Swapping residues in a nanobody against a Kribbella protein

The target is a DUF6875 domain-containing protein from Kribbella, possibly just one domain of it: MLTYAGVDSLGLHLYSGSDLPAEHSPERETVETILQWASGYLTNPHEDLGRNGPVCPFVSASLRKDLFRVAVHPGTPDPDQVAEMVLRYKDWFGTLEPTEGAGAQFKTVLIAFPDLDDDAVGEVIDGVQLRLKPYFVADGLMLGQFHQLPPEAGGLWNPDFRPLHAPVALLAIRHMVRSDLPFLIDEPAFVTQYERIFGTS

The starting nanobody, numbered sequentially along its chain, is: QVQLQESGGGLVQAGGSLRLSCAASGSVSSTDWMGWYRQAPGKQREFVAISNAALAKYAGSVKGRFTISRDNAKNTVYLQMNSLEPEDTAVYYCNVLNPNDDYWGQGTQVTVSA

Modelled complex:
């Protein structure tokens, strides 16, 4: 288990496929559920759905390189508590090895909230994602949300595809990639930052 | 390397329809985004529509009038343009977007007369 040794005692921690929670712990069950979901949902061959949903472009490489990291925060924190925690994970994400080079793009941090009920996920997960997205985009990062009740995505040719659905409520941190432009295109300030990072075509 | 060839542009009266096609040569995954941008004379290139295997997005100015579709077996994306207006006059560019790269076609002219 990795820990963040900053001045803040929010209990920040990270697990991975090579560094799992203790056997029979509640955290172990949550981490294993998330790893199975990531491996099965995002990497499973499916001729009608395609591969690598629009949210996590490098899941297979991230898992293989042990750069797919998971935090588990039990309880029912409010939106302000979650926002503060997520901003600390954002700071930590910037310091996690690798910090530069091609390998850095595979870093992924998922922050899971297994005890949030269905009535809370909209305000806590979707609300925090919407509120914090500008701070992530400003630093060339993406913040994704997943839970059991996301808005229906509704693919044009596959209505069963649910890119934001997950078995556990979570927020995901990763580097922005070129194929993120469709998620930024409606906000001029985000497009400006995208162009600073990747250039204009 | 991916090369893109647009076709289907032309002159049409306001209220008319056109269908653009863009064939990709080279390796394009079904999860890559394929789409359309346009550029009117003296203006910046603007987003029109984009789709991958599961999702599509449209610019507000074309939503409900334009439909993007894709034939993954042929690596071809289409833009069905209905209820055309003079403001739709532009060069339309095909685009392929993946995590590391973007690719552009040479463009096809669409002219909508009043």
């Amino acid at each position: 288990m990795l820990t963040y040794a900053g001045v803040d005692s929010l209990g920040l921690h990270l697990y991975s496929g090579s560094d799992l929670p203790a056997e029979h712990s509640p955290e172990r069950e949550t981490v294993e559920t998330i790893l199975q979901w990531a491996s099965g949902y995002l990497t499973n061959p499916h001729e009608d759905l395609g591969r690598n949903g629009p949210v996590c472009p490098f899941v297979s490489a991230s898992l293989r390189k042990d750069l797919f990291r998971v935090a588990v925060h039990p309880g029912t924190p409010d939106p302000d508590q979650v926002a503060e925690m997520v901003l600390r994970y954002k700071d930590w994400f910037g310091t996690l090895e690798p910090t530069e080079g091609a390998g850095a793009q595979f870093k992924t941090v998922l922050i899971a909230f297994p005890d949030l009920d269905d009535d809370a996920v909209g305000e806590v997960i979707d609300g925090v994602q919407l509120r914090l997205k500008p701070y992530f985009v400003a630093d060339g990062l993406m913040l994704g949300q997943f839970h059991q009740l996301p808005p229906e995505a509704g693919g044009l040719w596959n209505p069963d595809f649910r890119p934001l659905h997950a078995p556990v409520a979570l927020l995901a941190i990763r580097h922005m990639v070129r194929s993120d432009l469709p998620f930024l295109i409606d906000e001029p300030a985000f497009v400006t930052q995208y162009e600073r990072i990747f250039g204009t075509s | 390397q991916v090369q893109l060839q647009e076709s289907g542009g032309g002159l049409v009266q306001a209220g008319g329809s056109l269908r653009l096609s863009c064939a990709a040569s080279g390796s394009v995954s079904s999860t890559d985004w394929m789409g359309w941008y346009r550029q009117a004379p003296g203006k910046q290139r603007e987003f029109v529509a984009i789709s991958n295997a599961a999702l599509a997005k449209y610019a507000g100015s074309v939503k409900g009038r334009f439909t993007i579709s894709r034939d993954n077996a042929k690596n071809t994306v289409y833009l069905q343009m209905n209820s055309l207006e003079p403001e739709d006059t532009a060069v339309y560019y095909c685009n392929v977007l993946n995590p590391n790269d973007d690719y552009w076609g040479q463009g096809t002219q669409v002219t909508v007369s009043a």

Every structure and outcome here is a computed prediction, and none comes from an experiment.

What does L55F/D101N do to the starting nanobody? Predicted affinity is higher, and this design becomes the incumbent, the one that later swaps build on. In CDR2, L55 has no consistent partner, whereas the larger ring of F55 reaches target P163 and F183. In CDR3, position 101 only grazes target R178, before and after. The binder shifts, and its K57 loses a salt bridge to target D186. The new nonpolar contacts may outweigh that loss, though neither swap is tested alone.

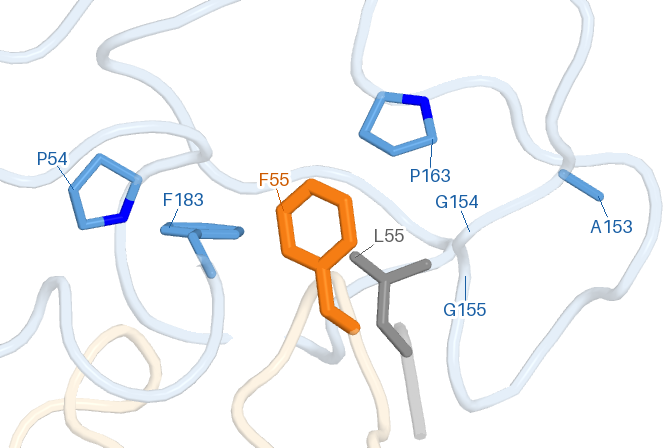
L55F is shown with the old side chain in gray, the new one in orange and target residues, including P163 and F183, in blue. In every panel, a dashed line is a polar contact in that particular model; some don't hold up in repeat predictions, and the text doesn't count them.

How does S30L/N100S compare? It scores about level with the incumbent and is not kept. In CDR1, leucine trades serine's faint contacts with target N52, G53 and P54 for packing against target L49 and W157. In CDR3, position 100 keeps its hydrogen bond to target R178, which uses the binder's backbone and so does not require asparagine.

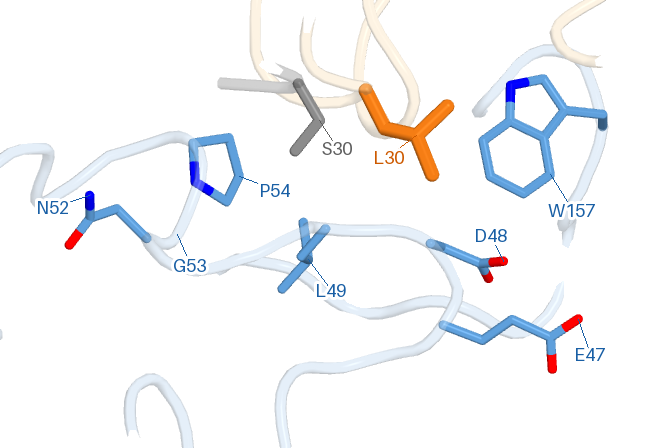
S30L is shown with target L49, N52, G53, P54 and W157.

What about I50T/L97Q? The pair is predicted to impair binding and is dropped. Both swaps make a hydrophobic side chain more polar. T50 in CDR2 still meets target P182, but Q97 in CDR3 loses that proline while keeping target R178 and S179. Poorer nonpolar cover around the proline is a plausible cause.

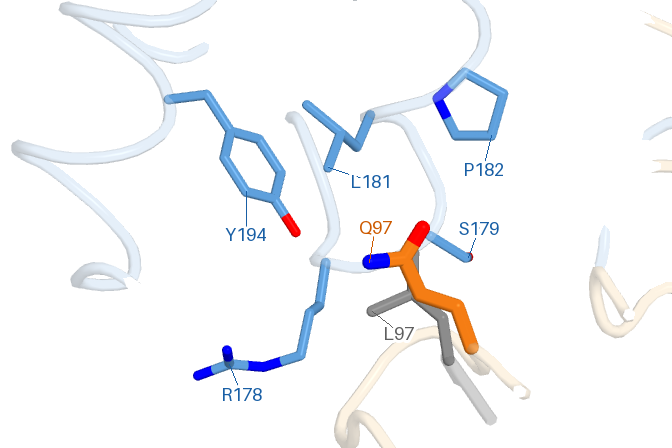
L97Q appears beside target R178, S179, L181 and P182.

What happens with N98S/D102Y, both in CDR3? The variant scores far below the incumbent. Beforehand, N98 pairs backbone to backbone with target S179, and D102 hydrogen-bonds to target S201. Afterward the binder cannot be placed reliably, so there are no new contacts to explain the drop.

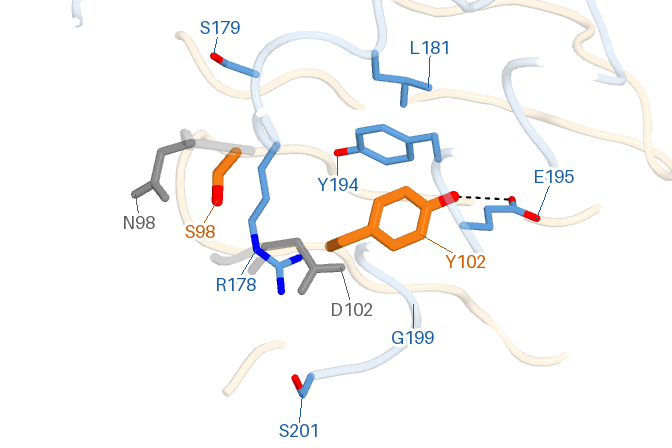
N98S and D102Y are drawn with target R178, S179, Y194 and S201.

Where does A53G/D102S lead? It is predicted to improve binding, giving a new incumbent. In CDR2, A53 rests against target L49, while the glycine replacing it makes a backbone hydrogen bond to target W157. Next door, binder N52 gains a backbone hydrogen bond to target R51. S102 gives up aspartate's bond to target S201, and binder W33 loses its hold on target S179. Glycine's flexibility may let CDR2 settle against the target's loops, but removing the charge at 102 could also matter.

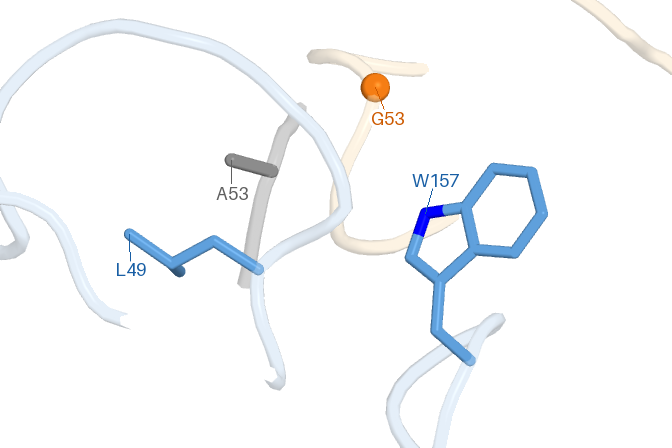
A53G is shown with target L49 and W157.

What comes of two leucines, F55L/S102L? Predicted affinity is much lower. F55 spreads across target A153, G154, G155, F161 and P163, whereas L55 meets only target L156. L102 merely brushes target R178 and Y194. Hydrogen bonds from binder N52, G53 and N100 to target R51, W157 and Q105 disappear too, suggesting that the cost extends beyond the swapped sites.

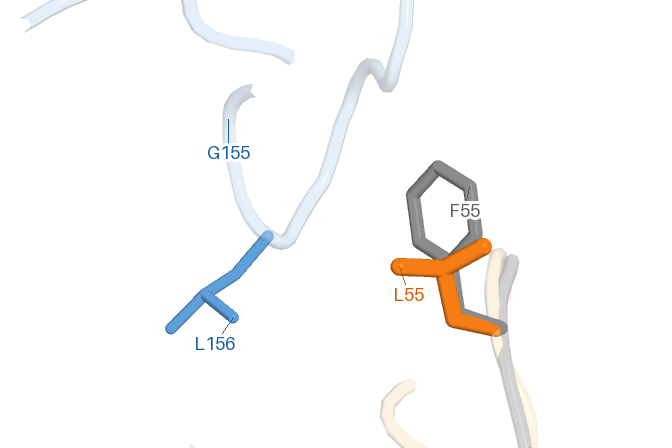
F55L is shown near target G155 and L156, with the old binder laid onto the new pose.

How does N52L/N100Y fare? It falls far below the incumbent. Binder N52 has its backbone bond to target R51, and N100 bonds to target Q105 and, through its backbone, target R178. Bulkier side chains may not fit these polar sites, but the variant's position is too uncertain to confirm that.

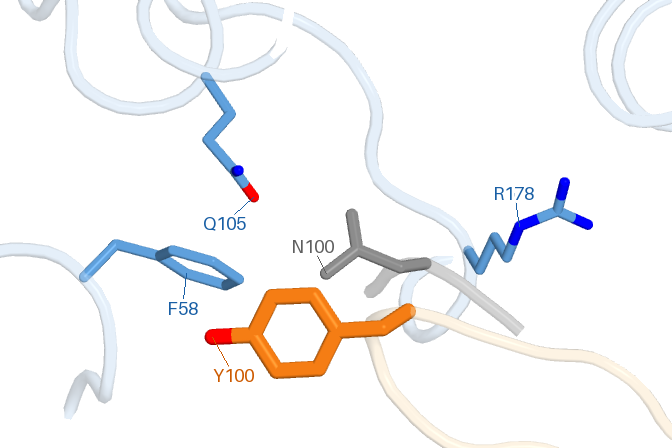
N100Y appears with target F58, Q105 and R178.

And W33Y/A54L? This step is predicted to impair binding severely. In the incumbent, W33 of CDR1 lies against target P182 and F183, while A54 of CDR2 touches target L49 and pairs with the backbone of target L156. Tyrosine offers a smaller ring and leucine needs more room. Either could hurt, and no dependable structure emerges to tell them apart.

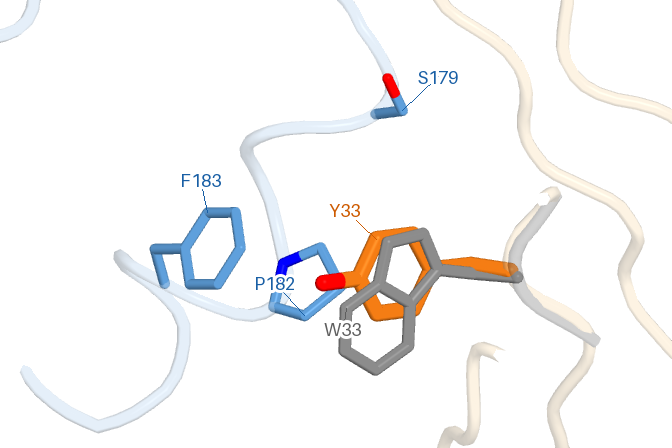
W33Y is shown near target S179, P182 and F183, with the variant laid onto the earlier design's pose.

What does I50L/A56Y do in CDR2? Predicted affinity is lower, so the incumbent stays. L50 keeps isoleucine's contact with target P182, and Y56 adds target G155 to alanine's contact with target L156. However, binder G53 and A54 lose their backbone hydrogen bonds to target W157 and L156. The extra packing may be a poor exchange for those bonds.

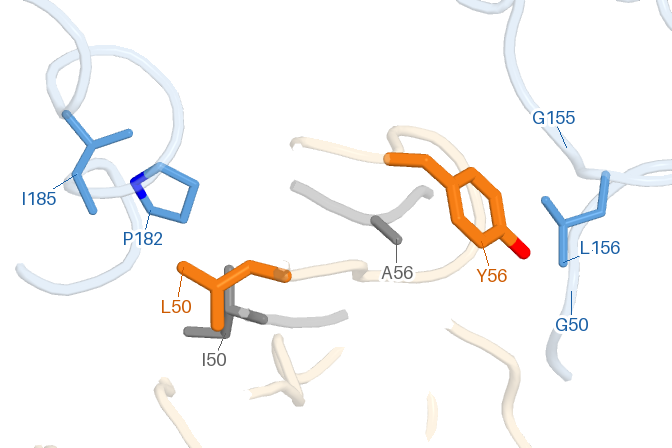
I50L and A56Y are drawn with target G155, L156, P182 and I185.

What is the effect of F55L/L97Y? The design scores far below the incumbent. It gives up the broad contact of F55 and puts a large ring where L97 fits against target R178, S179 and P182. Crowding is possible, but without a trustworthy pose that remains a guess.

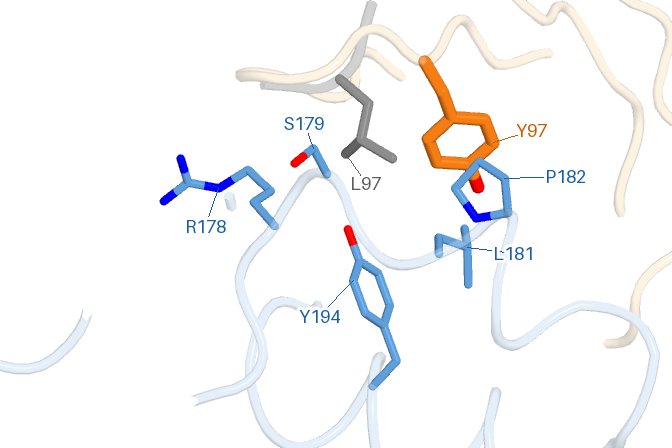
L97Y is shown with target R178, S179, L181 and P182.

What if the pair is F55L/P99F? Predicted affinity is higher, and both swaps pass into a new incumbent. In CDR3, P99 touches target F58 and V177. F99 keeps both, adds target P57 and F106, and preserves the backbone bond to target R178. L55 now lies against target G155, L156 and F183, while binder A54 and A56 pair with the backbones of target W157 and G155, replacing earlier CDR2 bonds. An aromatic ring filling a hydrophobic patch is an appealing explanation, although this step does not separate it from the CDR2 rearrangement.

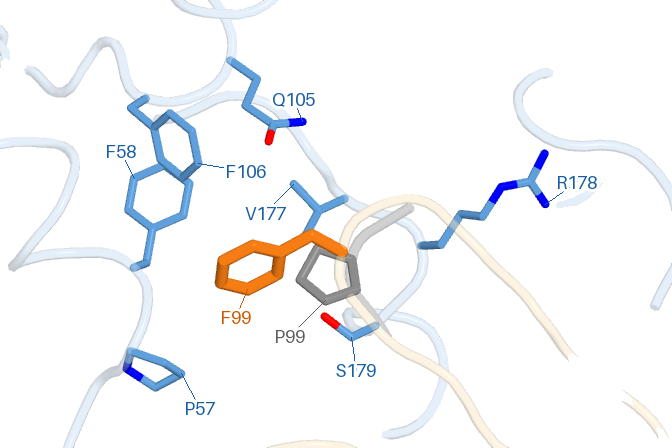
P99F appears among target P57, F58, F106, V177 and R178.

How does the new incumbent respond to T31D/L97I? Predicted affinity drops sharply. T31 in CDR1 contacts target R51, G53, P54 and P57; aspartate forms a salt bridge with that arginine but loses the other three. I97, branched closer to the backbone, loses leucine's contact with target L181. The binder shifts, and its W33 leaves target F183 for target L156 and W157. One new charge pair apparently cannot make up for the altered fit.

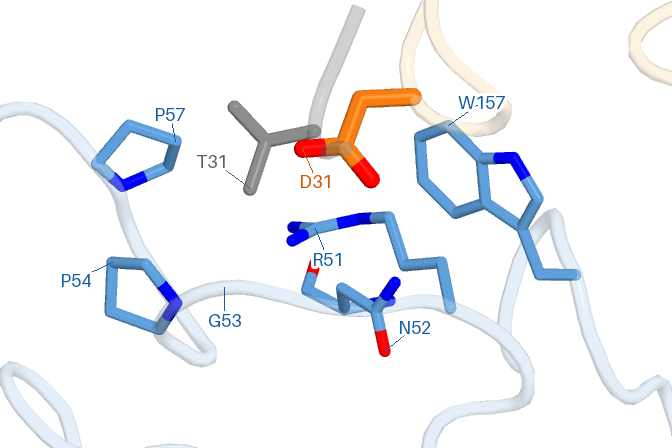
T31D is drawn with target R51, G53, P54 and P57.

What follows from A56S/Y58D in CDR2? It scores far below the incumbent. S56 loses alanine's backbone bond to target G155. Binder Y58 has no stable target contact, and D58 only skims target I185. The pose moves and CDR1 loses contacts as well. The tyrosine might support the nanobody's own structure, which target contacts would not reveal.

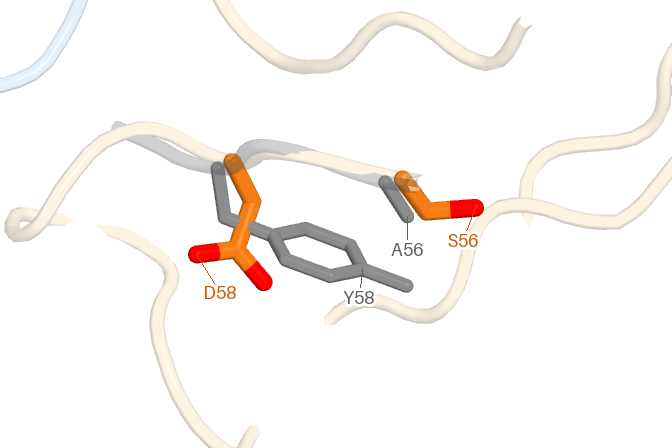
A56S and Y58D are shown with the old binder laid onto the new pose.

What does CDR3 make of N98Y/N101Q? Predicted binding is greatly impaired. Y98 loses the backbone pairing of N98 with target S179, while position 101 stays at the fringe of target R178. The binder moves, and its S30 parts from target N52. A side chain can influence where its backbone sits, which may explain the lost pairing.

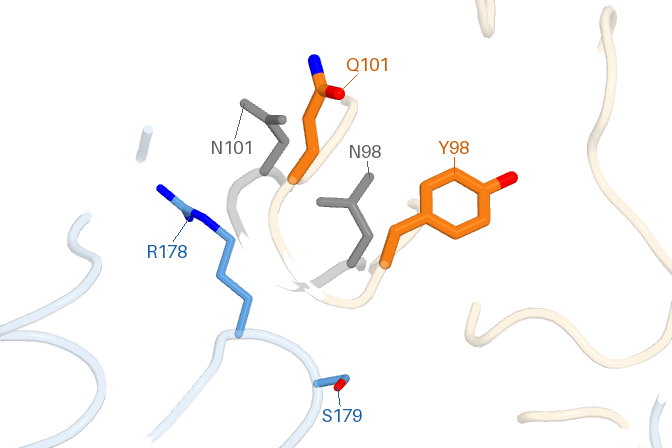
N98Y and N101Q appear beside target R178 and S179.

How about S30T/L55V? Predicted affinity is far lower. S30 hydrogen-bonds to the backbone of target N52, but T30 finds no lasting partner. The shorter V55 touches target P159 in place of target G155, L156 and F183. Both swaps look chemically mild, yet both add a branch next to the backbone, and the whole pose shifts.

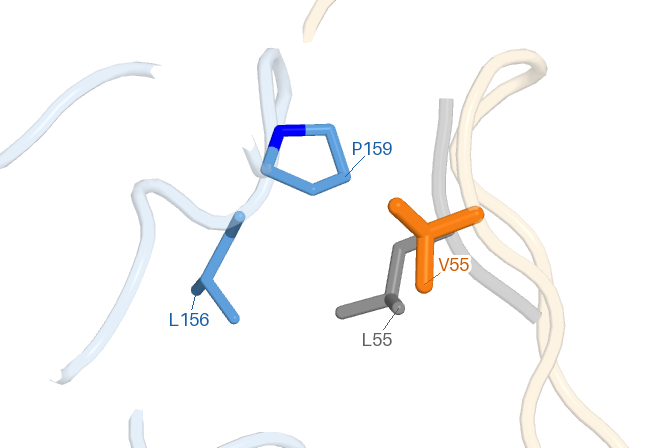
L55V is shown near target L156 and P159, with the old binder laid onto the new pose.

What do two arginines, G53R/S102R, bring? The result is far below the incumbent. Both positions previously make only glancing contacts. R53 now bonds to the backbone of target G50, and R102 forms a salt bridge with target E195 and bonds to the backbones of target G199 and S201. But R102 also sits near the like charge of target R178, and the binder shifts, shedding CDR1 contacts. Repulsion or displacement may outweigh the new bonds.

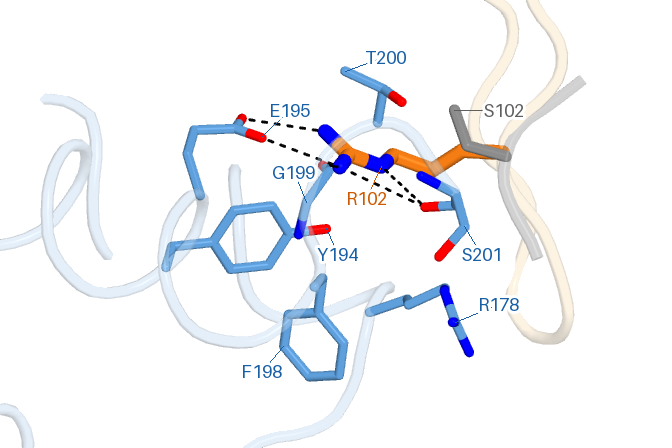
S102R is drawn with target R178, E195, G199 and S201.

Where does W33I/N101D land? It is predicted to weaken binding greatly, and its pose is unresolved. Isoleucine removes the broad ring that covers target P182 and F183, and aspartate restores the starting charge near target R178. Both steps that replace W33 fare badly, which suggests that tryptophan matters, though each carries a second swap.

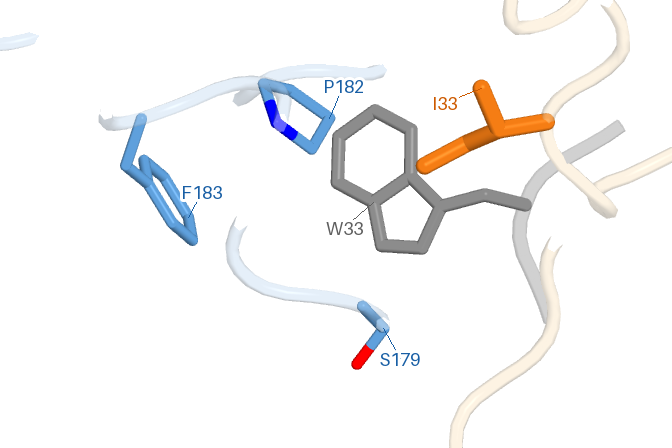
W33I appears with target S179, P182 and F183.

What changes with S30D/L55M? Predicted affinity is about the same, and the incumbent stays. D30 still touches target N52, without serine's hydrogen bond. M55 keeps target L156 and F183 but loses target G155. Flexible, nonpolar methionine seems a reasonable stand-in for leucine.

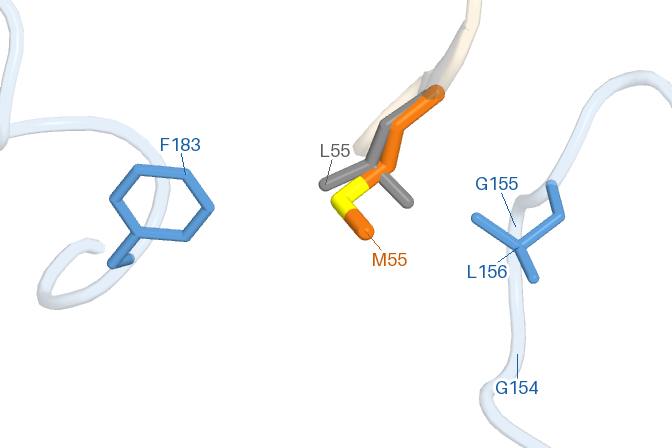
L55M is shown with target G154, G155, L156 and F183.

The best design overall is the incumbent produced by F55L/P99F. It scores far above the start, and its interface is predicted with confidence. Because position 55 returns to leucine, its net swaps are A53G/P99F/D101N/D102S.

Its sequence is: QVQLQESGGGLVQAGGSLRLSCAASGSVSSTDWMGWYRQAPGKQREFVAISNGALAKYAGSVKGRFTISRDNAKNTVYLQMNSLEPEDTAVYYCNVLNFNNSYWGQGTQVTVSA

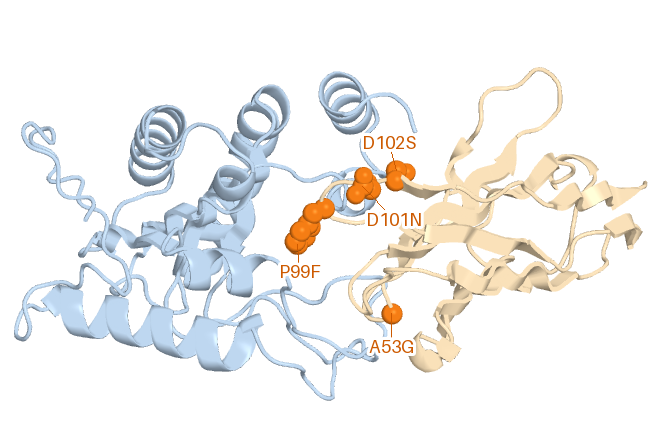
The whole final complex shows the target in pale blue, the binder in pale orange and the side chains that differ from the start as orange spheres.

So what does this target want from a binder? Since the swaps come in pairs, preferences at single positions are inferences. In CDR3, the predictions favor an aromatic F99 against target P57, F58, F106 and V177, with leucine at 97 rather than glutamine, tyrosine or isoleucine. The binder's backbone from 98 to 100 bonds to target R178 and S179. Asparagine is favored at 98, and a small polar residue at 100. Nearby, the best design has neutral N101 and S102.

Elsewhere, the predictions favor tryptophan at 33 and isoleucine at 50 around target P182, and threonine at 31 against the target loop from R51 to P57. They favor small residues at binder positions 53, 54 and 56, where CDR2 meets the backbone of target G155 to W157. Position 55 accommodates leucine, methionine or phenylalanine depending on context, and position 30 allows some variety. The untested binder residues R45, F47, K57 and W104 complete the interface at target I185, D186 and S201.

The predictions disfavor replacing W33, adding bulk at the small CDR2 positions and putting large side chains at 102. Above all, they argue against gaining a salt bridge or extra packing at the price of shifting the settled pose or losing the backbone hydrogen bonds that appear to hold it.